# A nanobody against a DUF4325 domain protein

The surface that this nanobody covers is built from two loops of the target and the helices beside them. One loop presents a phenylalanine next to polar side chains, while the other carries a proline and leads into a helix. The target is a DUF4325 domain-containing protein from Lactobacillaceae.

Target sequence: MTSVILVKDIINDSFSPIGGHQLGKEVVTLLKNKKESIVLNFDSIAPFTTLFFNAMFKDISANYNLHELNRIIKVESLGEVDKDTYYRSLNNATEKQEKDKDANK

Starting nanobody: QVQLVESGGGLVQPRGSLRLSCAASGFTSGLIAMSWYRQAPGKEREMVSTITIRNGKTNYSDSVKGRFTISRDNAKNTVYLHMNSLKPEDTAVYYCNAAYDDGYPWGQGTQVTVSS

Here is the predicted structure of the unmutated complex.
Amino acid sequence: MTSVILVKDIINDSFSPIGGHQLGKEVVTLLKNKKESIVLNFDSIAPFTTLFFNAMFKDISANYNLHELNRIIKVESLGEVDKDTYYRSLNNATEKQEKDKDANK
Amino acid sequence: QVQLVESGGGLVQPRGSLRLSCAASGFTSGLIAMSWYRQAPGKEREMVSTITIRNGKTNYSDSVKGRFTISRDNAKNTVYLHMNSLKPEDTAVYYCNAAYDDGYPWGQGTQVTVSS
């Protein structure tokens, strides 16, 4: 089942860690409900920040494997600069999550 | 690096008005947005209003729409919150915030008290 989130309806702003946590918590809620496909639609909202996406991925990574998240989450309507920020933040959070697993060995 | 100084808080009667100011000084290059938040005793800090620097787009929480106006002085990196029709439930510490790509500093806050 595919769930479509219109991000502008979830967050109060696109540039703060608070906004990032708002979106991250919504994604976690959908993952807990066993949703197998999530579309994040960023229509009508910009700009985003590294702080925003770092906060979002921090919430998600606490309980879910970010490497597998790319299969589940699709991004729509994000401009090129904000898309670069999104994927850079995702990559950094994924590397941190993998390093944390290795340190526990 | 950036310093935020709020001013203009005080005691006001219901249906009164106040104007809060927030001056950003120090390193202001790369400033994306400035915002007002507030925190009442026993409650979480909540967004009141935001303004983006590049295009001046504003946003307001539902509880203040039509009563509060955010604006900025383009030359001074100063934002204002003009508060009209104040109610006792507007009583809070009001915080200024600046947003950067990798920084989110806060001011010290200014107390607004609306007497019942």

Residues are numbered sequentially along each chain, not by an antibody convention. All structures and binding effects described here are computed predictions, and none has been measured.

At the outset, the binder's A33, T50 and A99 gather around target F15. In the framework, Y37 hydrogen-bonds to target D13 and touches I18, and M47 rests on target N12. From CDR3, D101 hydrogen-bonds to target T50 and L51, and Y104 lies against target S16 and P17. Each trial alters the template, meaning the best design so far, and is judged against it.

## CDR2 and CDR3 around the phenylalanine loop

Trial 1 makes the replacement T50F in the binder's CDR2, and predicted affinity rises. The threonine touches only target F15, whereas the phenylalanine also reaches D13. Binder M47 moves from target N12 to D13, and N59 gives up its hydrogen bond to the N12 backbone. A broad ring against the target's own ring probably buries enough surface to outweigh that loss. This design becomes the template.

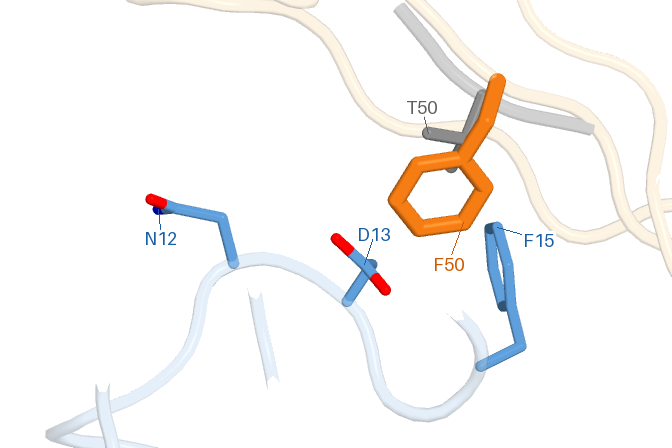
T50F beside target N12, D13 and F15, with the old side chain in gray, the new one in orange and target residues in blue. These views use one predicted model apiece and draw its polar contacts as dashes; the discussion ignores those that don't recur across predictions.

In trial 2, Y104M in CDR3 is predicted to impair binding. Tyrosine lies against target S16 and P17, while methionine touches F15 and S16 and leaves the proline. Binder T52 gains a contact with target P47, but Y37 loses I18 and F50 loses D13. Aromatic rings stack well on proline, which a flexible chain may be unable to imitate. The template keeps Y104.

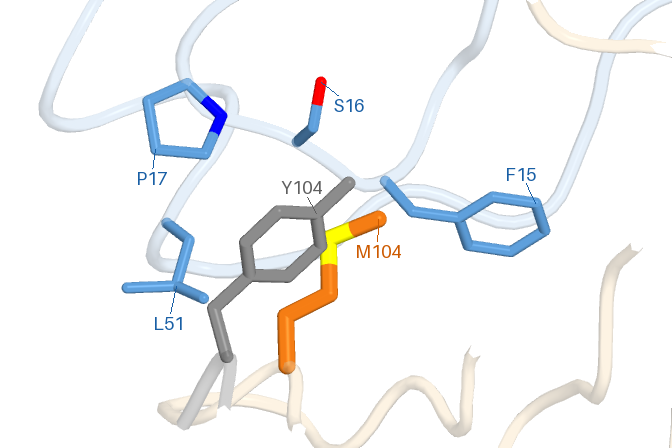
Y104M with target F15, S16, P17 and L51.

Trial 3 combines F50T with D102G in CDR3. Predicted affinity falls sharply, and the model cannot place the binder reliably. In the template, F50 covers target D13 and F15, while D102 only grazes L51. Removing the ring and loosening the loop with glycine could both contribute, and neither replacement is kept.

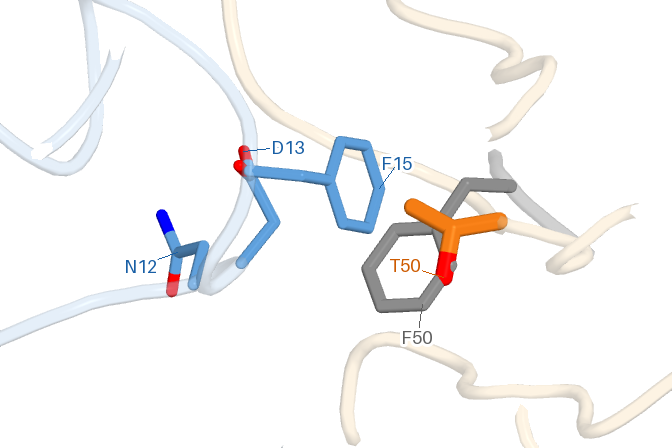
F50T with target N12, D13 and F15.

With R54S in CDR2, trial 4 leaves predicted affinity essentially unchanged. Neither arginine nor serine holds a lasting contact with the target, so the length and charge of this side chain seem to matter little. The template stays as it is.

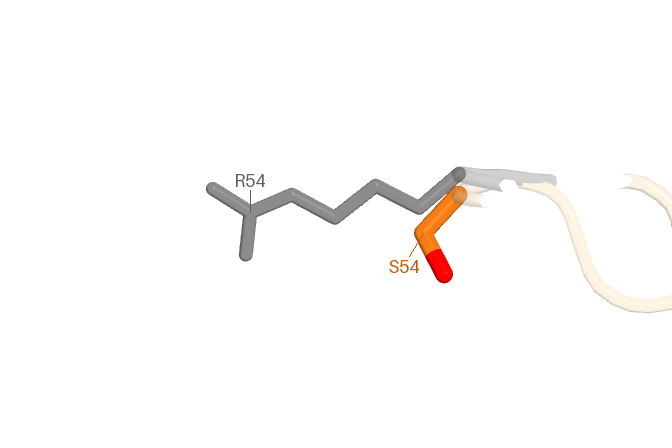
R54S, with no target residue near enough to be drawn.

## The proline loop and the adjoining helix

Trial 5 pairs T52I in CDR2 with Y100F in CDR3, and predicted affinity rises sharply. Binder T52 has no stable contact in the template, but isoleucine sits against both target F15 and P47, a nonpolar pair suited to a branched hydrocarbon. Position 100 merely brushes target T49 and L51, with or without its hydroxyl. The new packing points toward I52, although the trial cannot divide the credit. Both replacements enter the template.

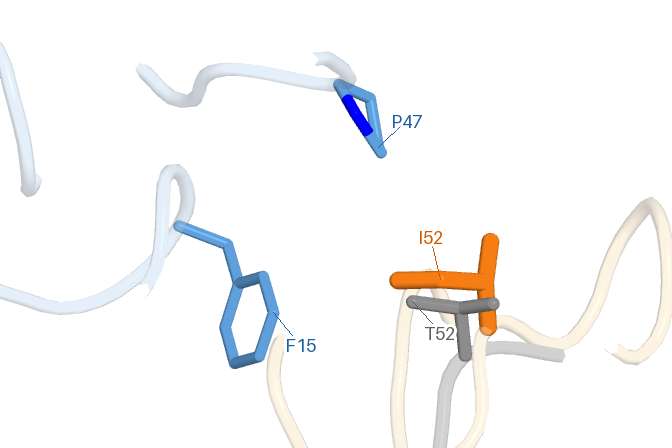
T52I with target F15 and P47.

G103R in CDR3, the subject of trial 6, is predicted to improve binding. Glycine and arginine alike make only glancing contact with target L51, so the contacts offer no explanation. One possibility is that replacing glycine restricts the backbone and steadies the loop. R103 is carried forward.

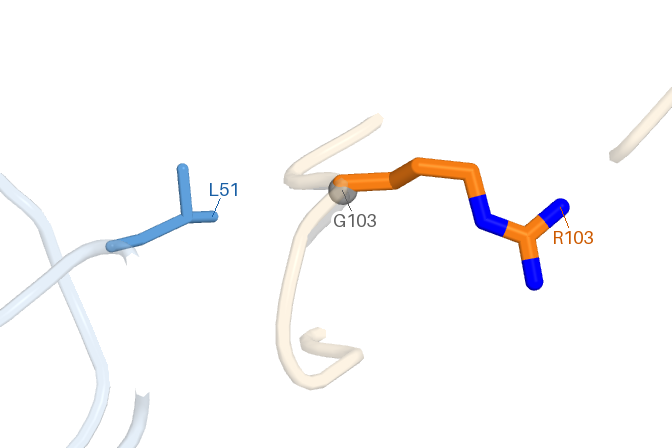
G103R beside target L51.

Trial 7 introduces D101F in CDR3, and predicted affinity falls steeply. The aspartate pairs its backbone with those of target T50 and L51 and makes further hydrogen bonds to the backbone and side chain of T50. Phenylalanine touches target T49, T50 and T85 but retains only the backbone bond to T50. Target T50 begins a helix, where free amide groups welcome a carboxylate, and nonpolar packing apparently cannot substitute. D101 stays.

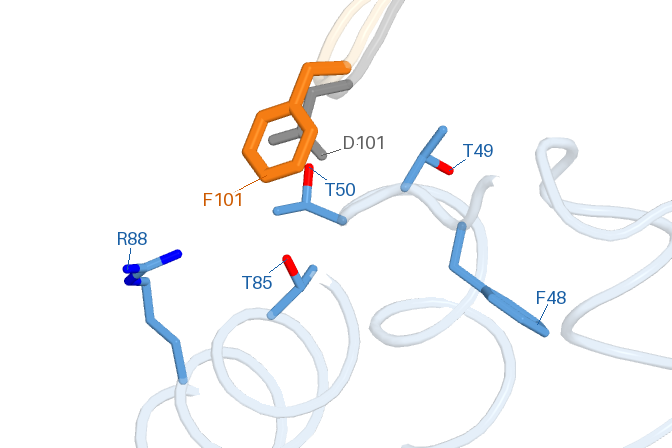
D101F among target F48, T49, T50, T85 and R88.

After R103T in trial 8, predicted affinity holds about level. Threonine, like arginine, scarcely reaches target L51. The earlier benefit therefore seems to come from having a residue other than glycine, with no need for positive charge. The template retains R103.

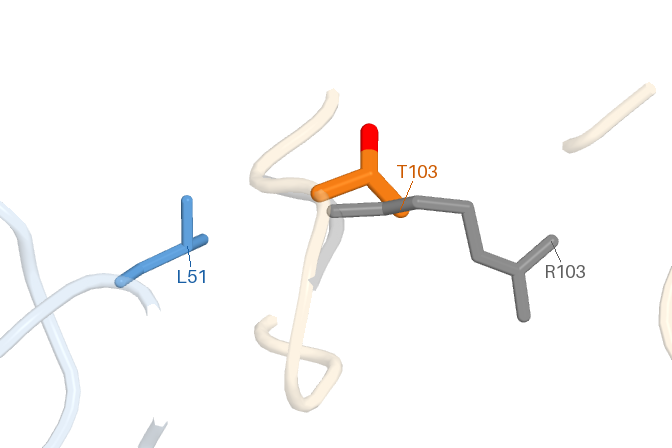
R103T beside target L51.

## The cradle around target F15

Trial 9 joins A33L in CDR1 to F50Q, a combination predicted to impair binding. Leucine keeps alanine's contact with target F15 and adds P47, while glutamine lets go of D13 and hardly meets F15. The binder shifts: its Y37 and N97 now touch F15, but Y37 loses target I18, M47 loses D13 and I52 loses F15. Crowding at position 33, loss of the ring at 50, or both may be responsible. The pair is set aside.

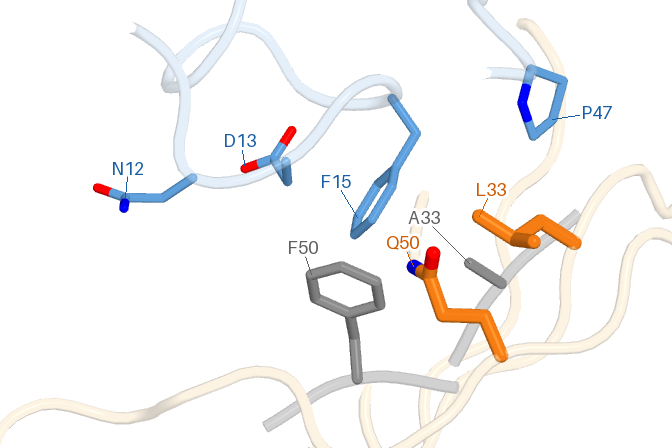
A33L and F50Q with target N12, D13, F15 and P47.

Trial 10 makes F50T alone in the binder, and predicted affinity falls. Threonine still touches target F15 but no longer reaches D13. Binder N59 regains its hydrogen bond to the backbone of target N12, while M47 loses D13 and Y104 loses the F15 contact it has in this template. The ring at position 50 thus appears to help its neighbors sit against the loop, and it remains.

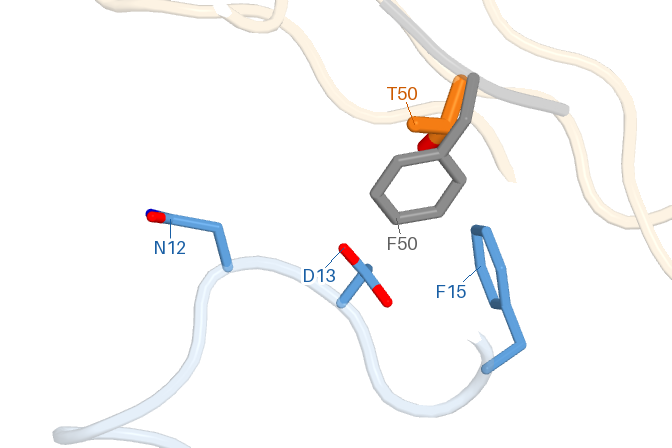
F50T with target N12, D13 and F15.

In trial 11, F50T and R103G together are predicted to impair binding severely. The contacts change as in trial 10, and binder I52 also parts from target F15. Position 103 still only skims target L51. The larger loss compared with F50T alone supports the idea that glycine here unsettles the interface indirectly. The template is unchanged.

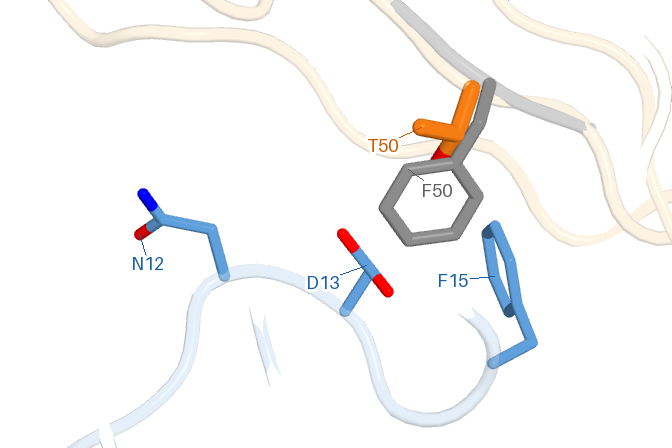
F50T, one of the two replacements, near target N12, D13 and F15.

Trial 12 brings together A33D and Y104W. Predicted affinity falls a long way, and no dependable binding arrangement emerges. In the template, A33 touches target F15 and Y104 spans F15, S16 and P17. Aspartate would put a charge against a nonpolar ring, and tryptophan may be too large for the tyrosine's place, but these effects cannot be separated. Neither replacement is adopted.

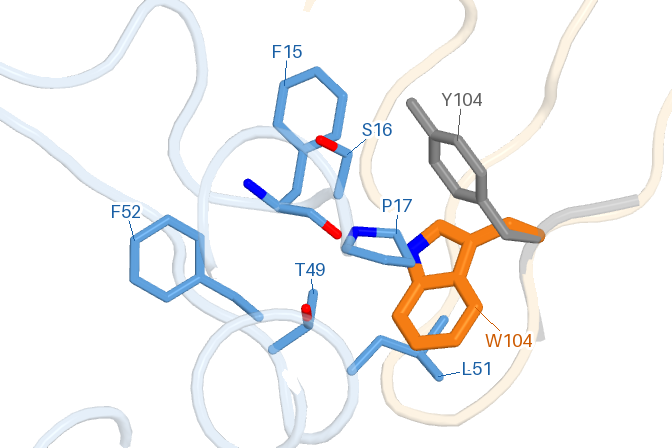
Y104W, with the variant laid onto the earlier design's pose, near target F15, S16, P17, T49, L51 and F52.

## CDR3 along the start of the helix

D101Y and Y104L, combined in trial 13, are predicted to impair binding greatly. Y101 keeps hydrogen bonds from its backbone to target T50, packs against T50 and T85, and forms new hydrogen bonds to T85 and R88. However, the carboxylate and the backbone bond to L51 are gone. L104 touches only target S16, abandoning F15 and P17. The new bonds apparently do not make up for the losses at the two positions, and the template stands.

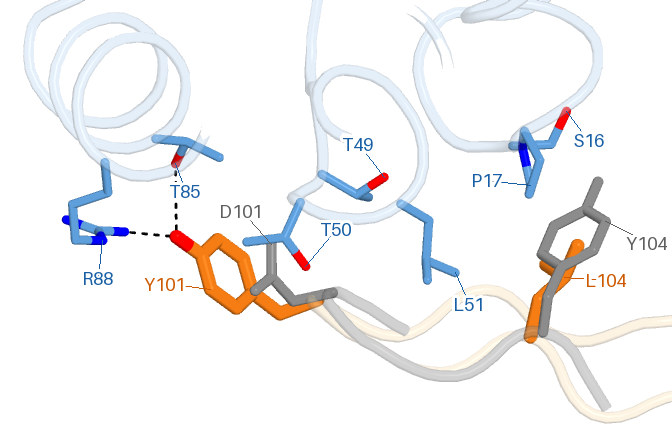
D101Y and Y104L with target S16, P17, T49, T50, L51, T85 and R88.

With F100P in trial 14, predicted affinity falls drastically and the binder's position becomes uncertain. F100 has only marginal contact with target T49 and L51, so lost packing is an unlikely cause. Proline constrains the backbone and removes an amide hydrogen, which may distort the loop just before binder D101. F100 is retained.

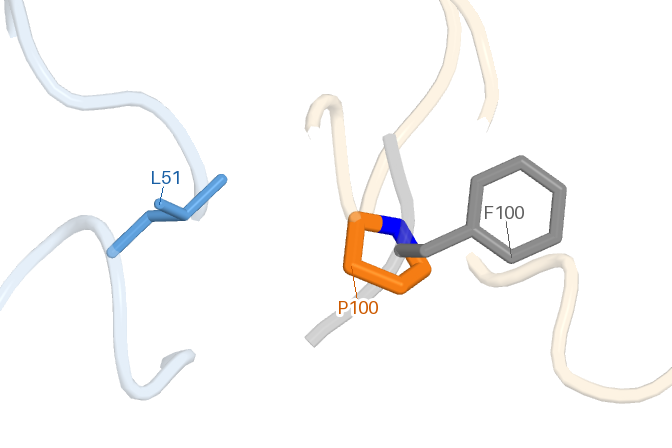
F100P near target L51, with the variant laid onto the earlier design's pose.

Trial 15 couples R54K with D102M, and predicted affinity falls markedly. In this template R54 brushes target A46 and P47, and D102 brushes L51. Neither new residue keeps a steady contact, and binder D101 loses its backbone-to-backbone bond with target T50. Since position 54 tolerates serine, suspicion rests on D102M disturbing its neighbor, though it is not tested alone. Both replacements are dropped.

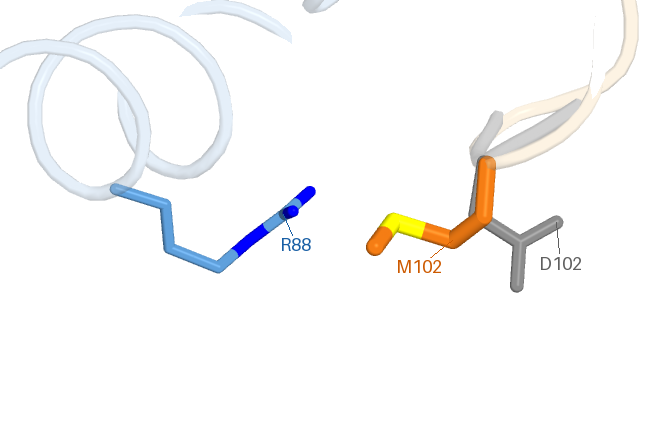
D102M near target R88, with the old binder laid onto the new pose.

## Packing and hydrogen bonds across both loops

In trial 16, the pair I52M and R103W is predicted to impair binding. Methionine touches target F15 and P47 just as isoleucine does, and tryptophan remains at the fringe of L51. The contacts do not account for the decline, which could reflect methionine's flexibility or tryptophan's bulk. The template keeps I52 and R103.

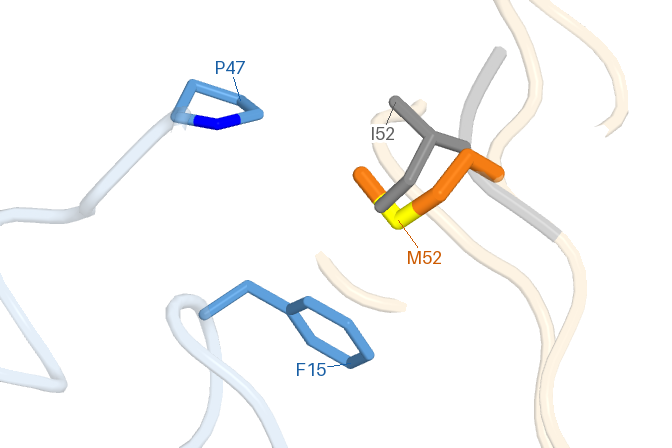
I52M with target F15 and P47.

Trial 17 makes the replacement F50L, and predicted affinity falls sharply. Leucine still meets target D13 and F15. Binder M47 loses its contact with D13, while Y37 gains a hydrogen bond to it. These modest changes hardly explain so large an effect, but they suggest that the flat aromatic ring supplies something nonpolar character alone does not. F50 stays in place.

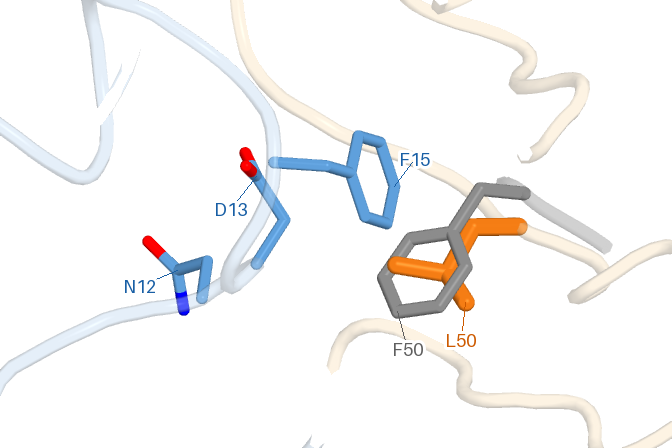
F50L with target N12, D13 and F15.

D101L, in trial 18, is predicted to impair binding severely. Leucine packs against target T49, and its backbone still hydrogen-bonds to target T50, but the carboxylate's bonding and the backbone link to L51 disappear. Binder D102 picks up a hydrogen bond to T50, apparently without compensating. As leucine is close to aspartate in shape, the missing polar group is the likely cause. The template keeps D101.

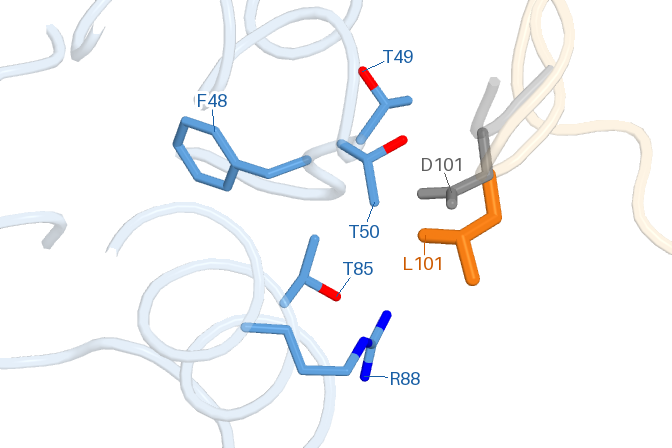
D101L among target F48, T49, T50, T85 and R88.

Trial 19 introduces R54I, and predicted affinity is about the same. Arginine's faint contact with target A46 and P47 vanishes, and isoleucine establishes none of its own. As with serine, the position appears to lie outside the working interface. The template is left unchanged.

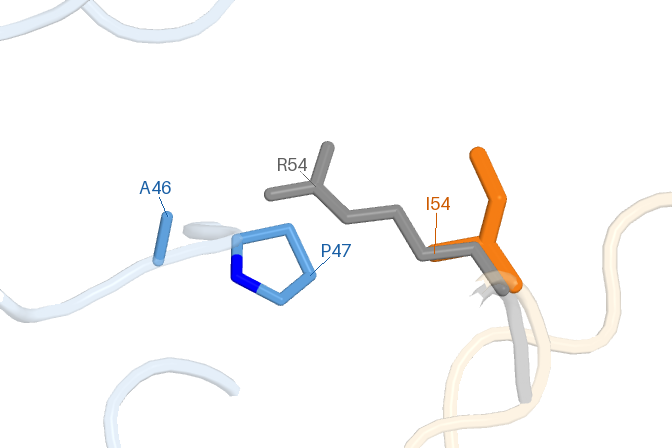
R54I near target A46 and P47.

## The assembled interface

The best design is the template established in trial 6, carrying T50F, T52I, Y100F and G103R. Its predicted affinity is far above that of the starting nanobody, and its interface is modelled with confidence.

Final nanobody: QVQLVESGGGLVQPRGSLRLSCAASGFTSGLIAMSWYRQAPGKEREMVSFIIIRNGKTNYSDSVKGRFTISRDNAKNTVYLHMNSLKPEDTAVYYCNAAFDDRYPWGQGTQVTVSS

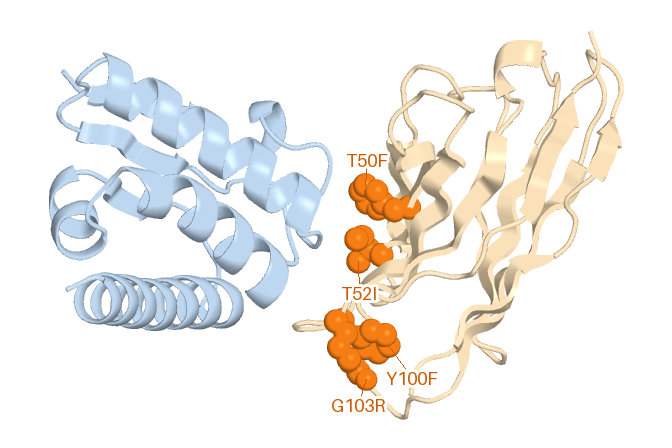
The final complex, with the target in pale blue, the binder in pale orange and the side chains that differ from the start as orange spheres.

The predictions favor a nonpolar cradle around target F15, formed by binder A33, M47, F50, I52, A99 and Y104. Position 50 does best with phenylalanine, and position 104 with a tyrosine that also covers target S16 and P17. Isoleucine at 52 bridges target F15 and P47, although its benefit is seen only together with Y100F. At the edges, binder I32 rests on target P47 and Y37 on I18.

At the helix beginning with target T50 and L51, the predictions favor aspartate at binder position 101, whose hydrogen bonds no larger or more nonpolar residue tried can replace. Position 103 accepts arginine or threonine, and position 54 accepts arginine, serine or isoleucine.

The predictions argue against threonine or leucine at binder position 50, methionine at 104, proline at 100 and glycine at 103. On the weaker evidence of paired replacements, they also favor keeping position 33 small and uncharged and leaving D102 in place.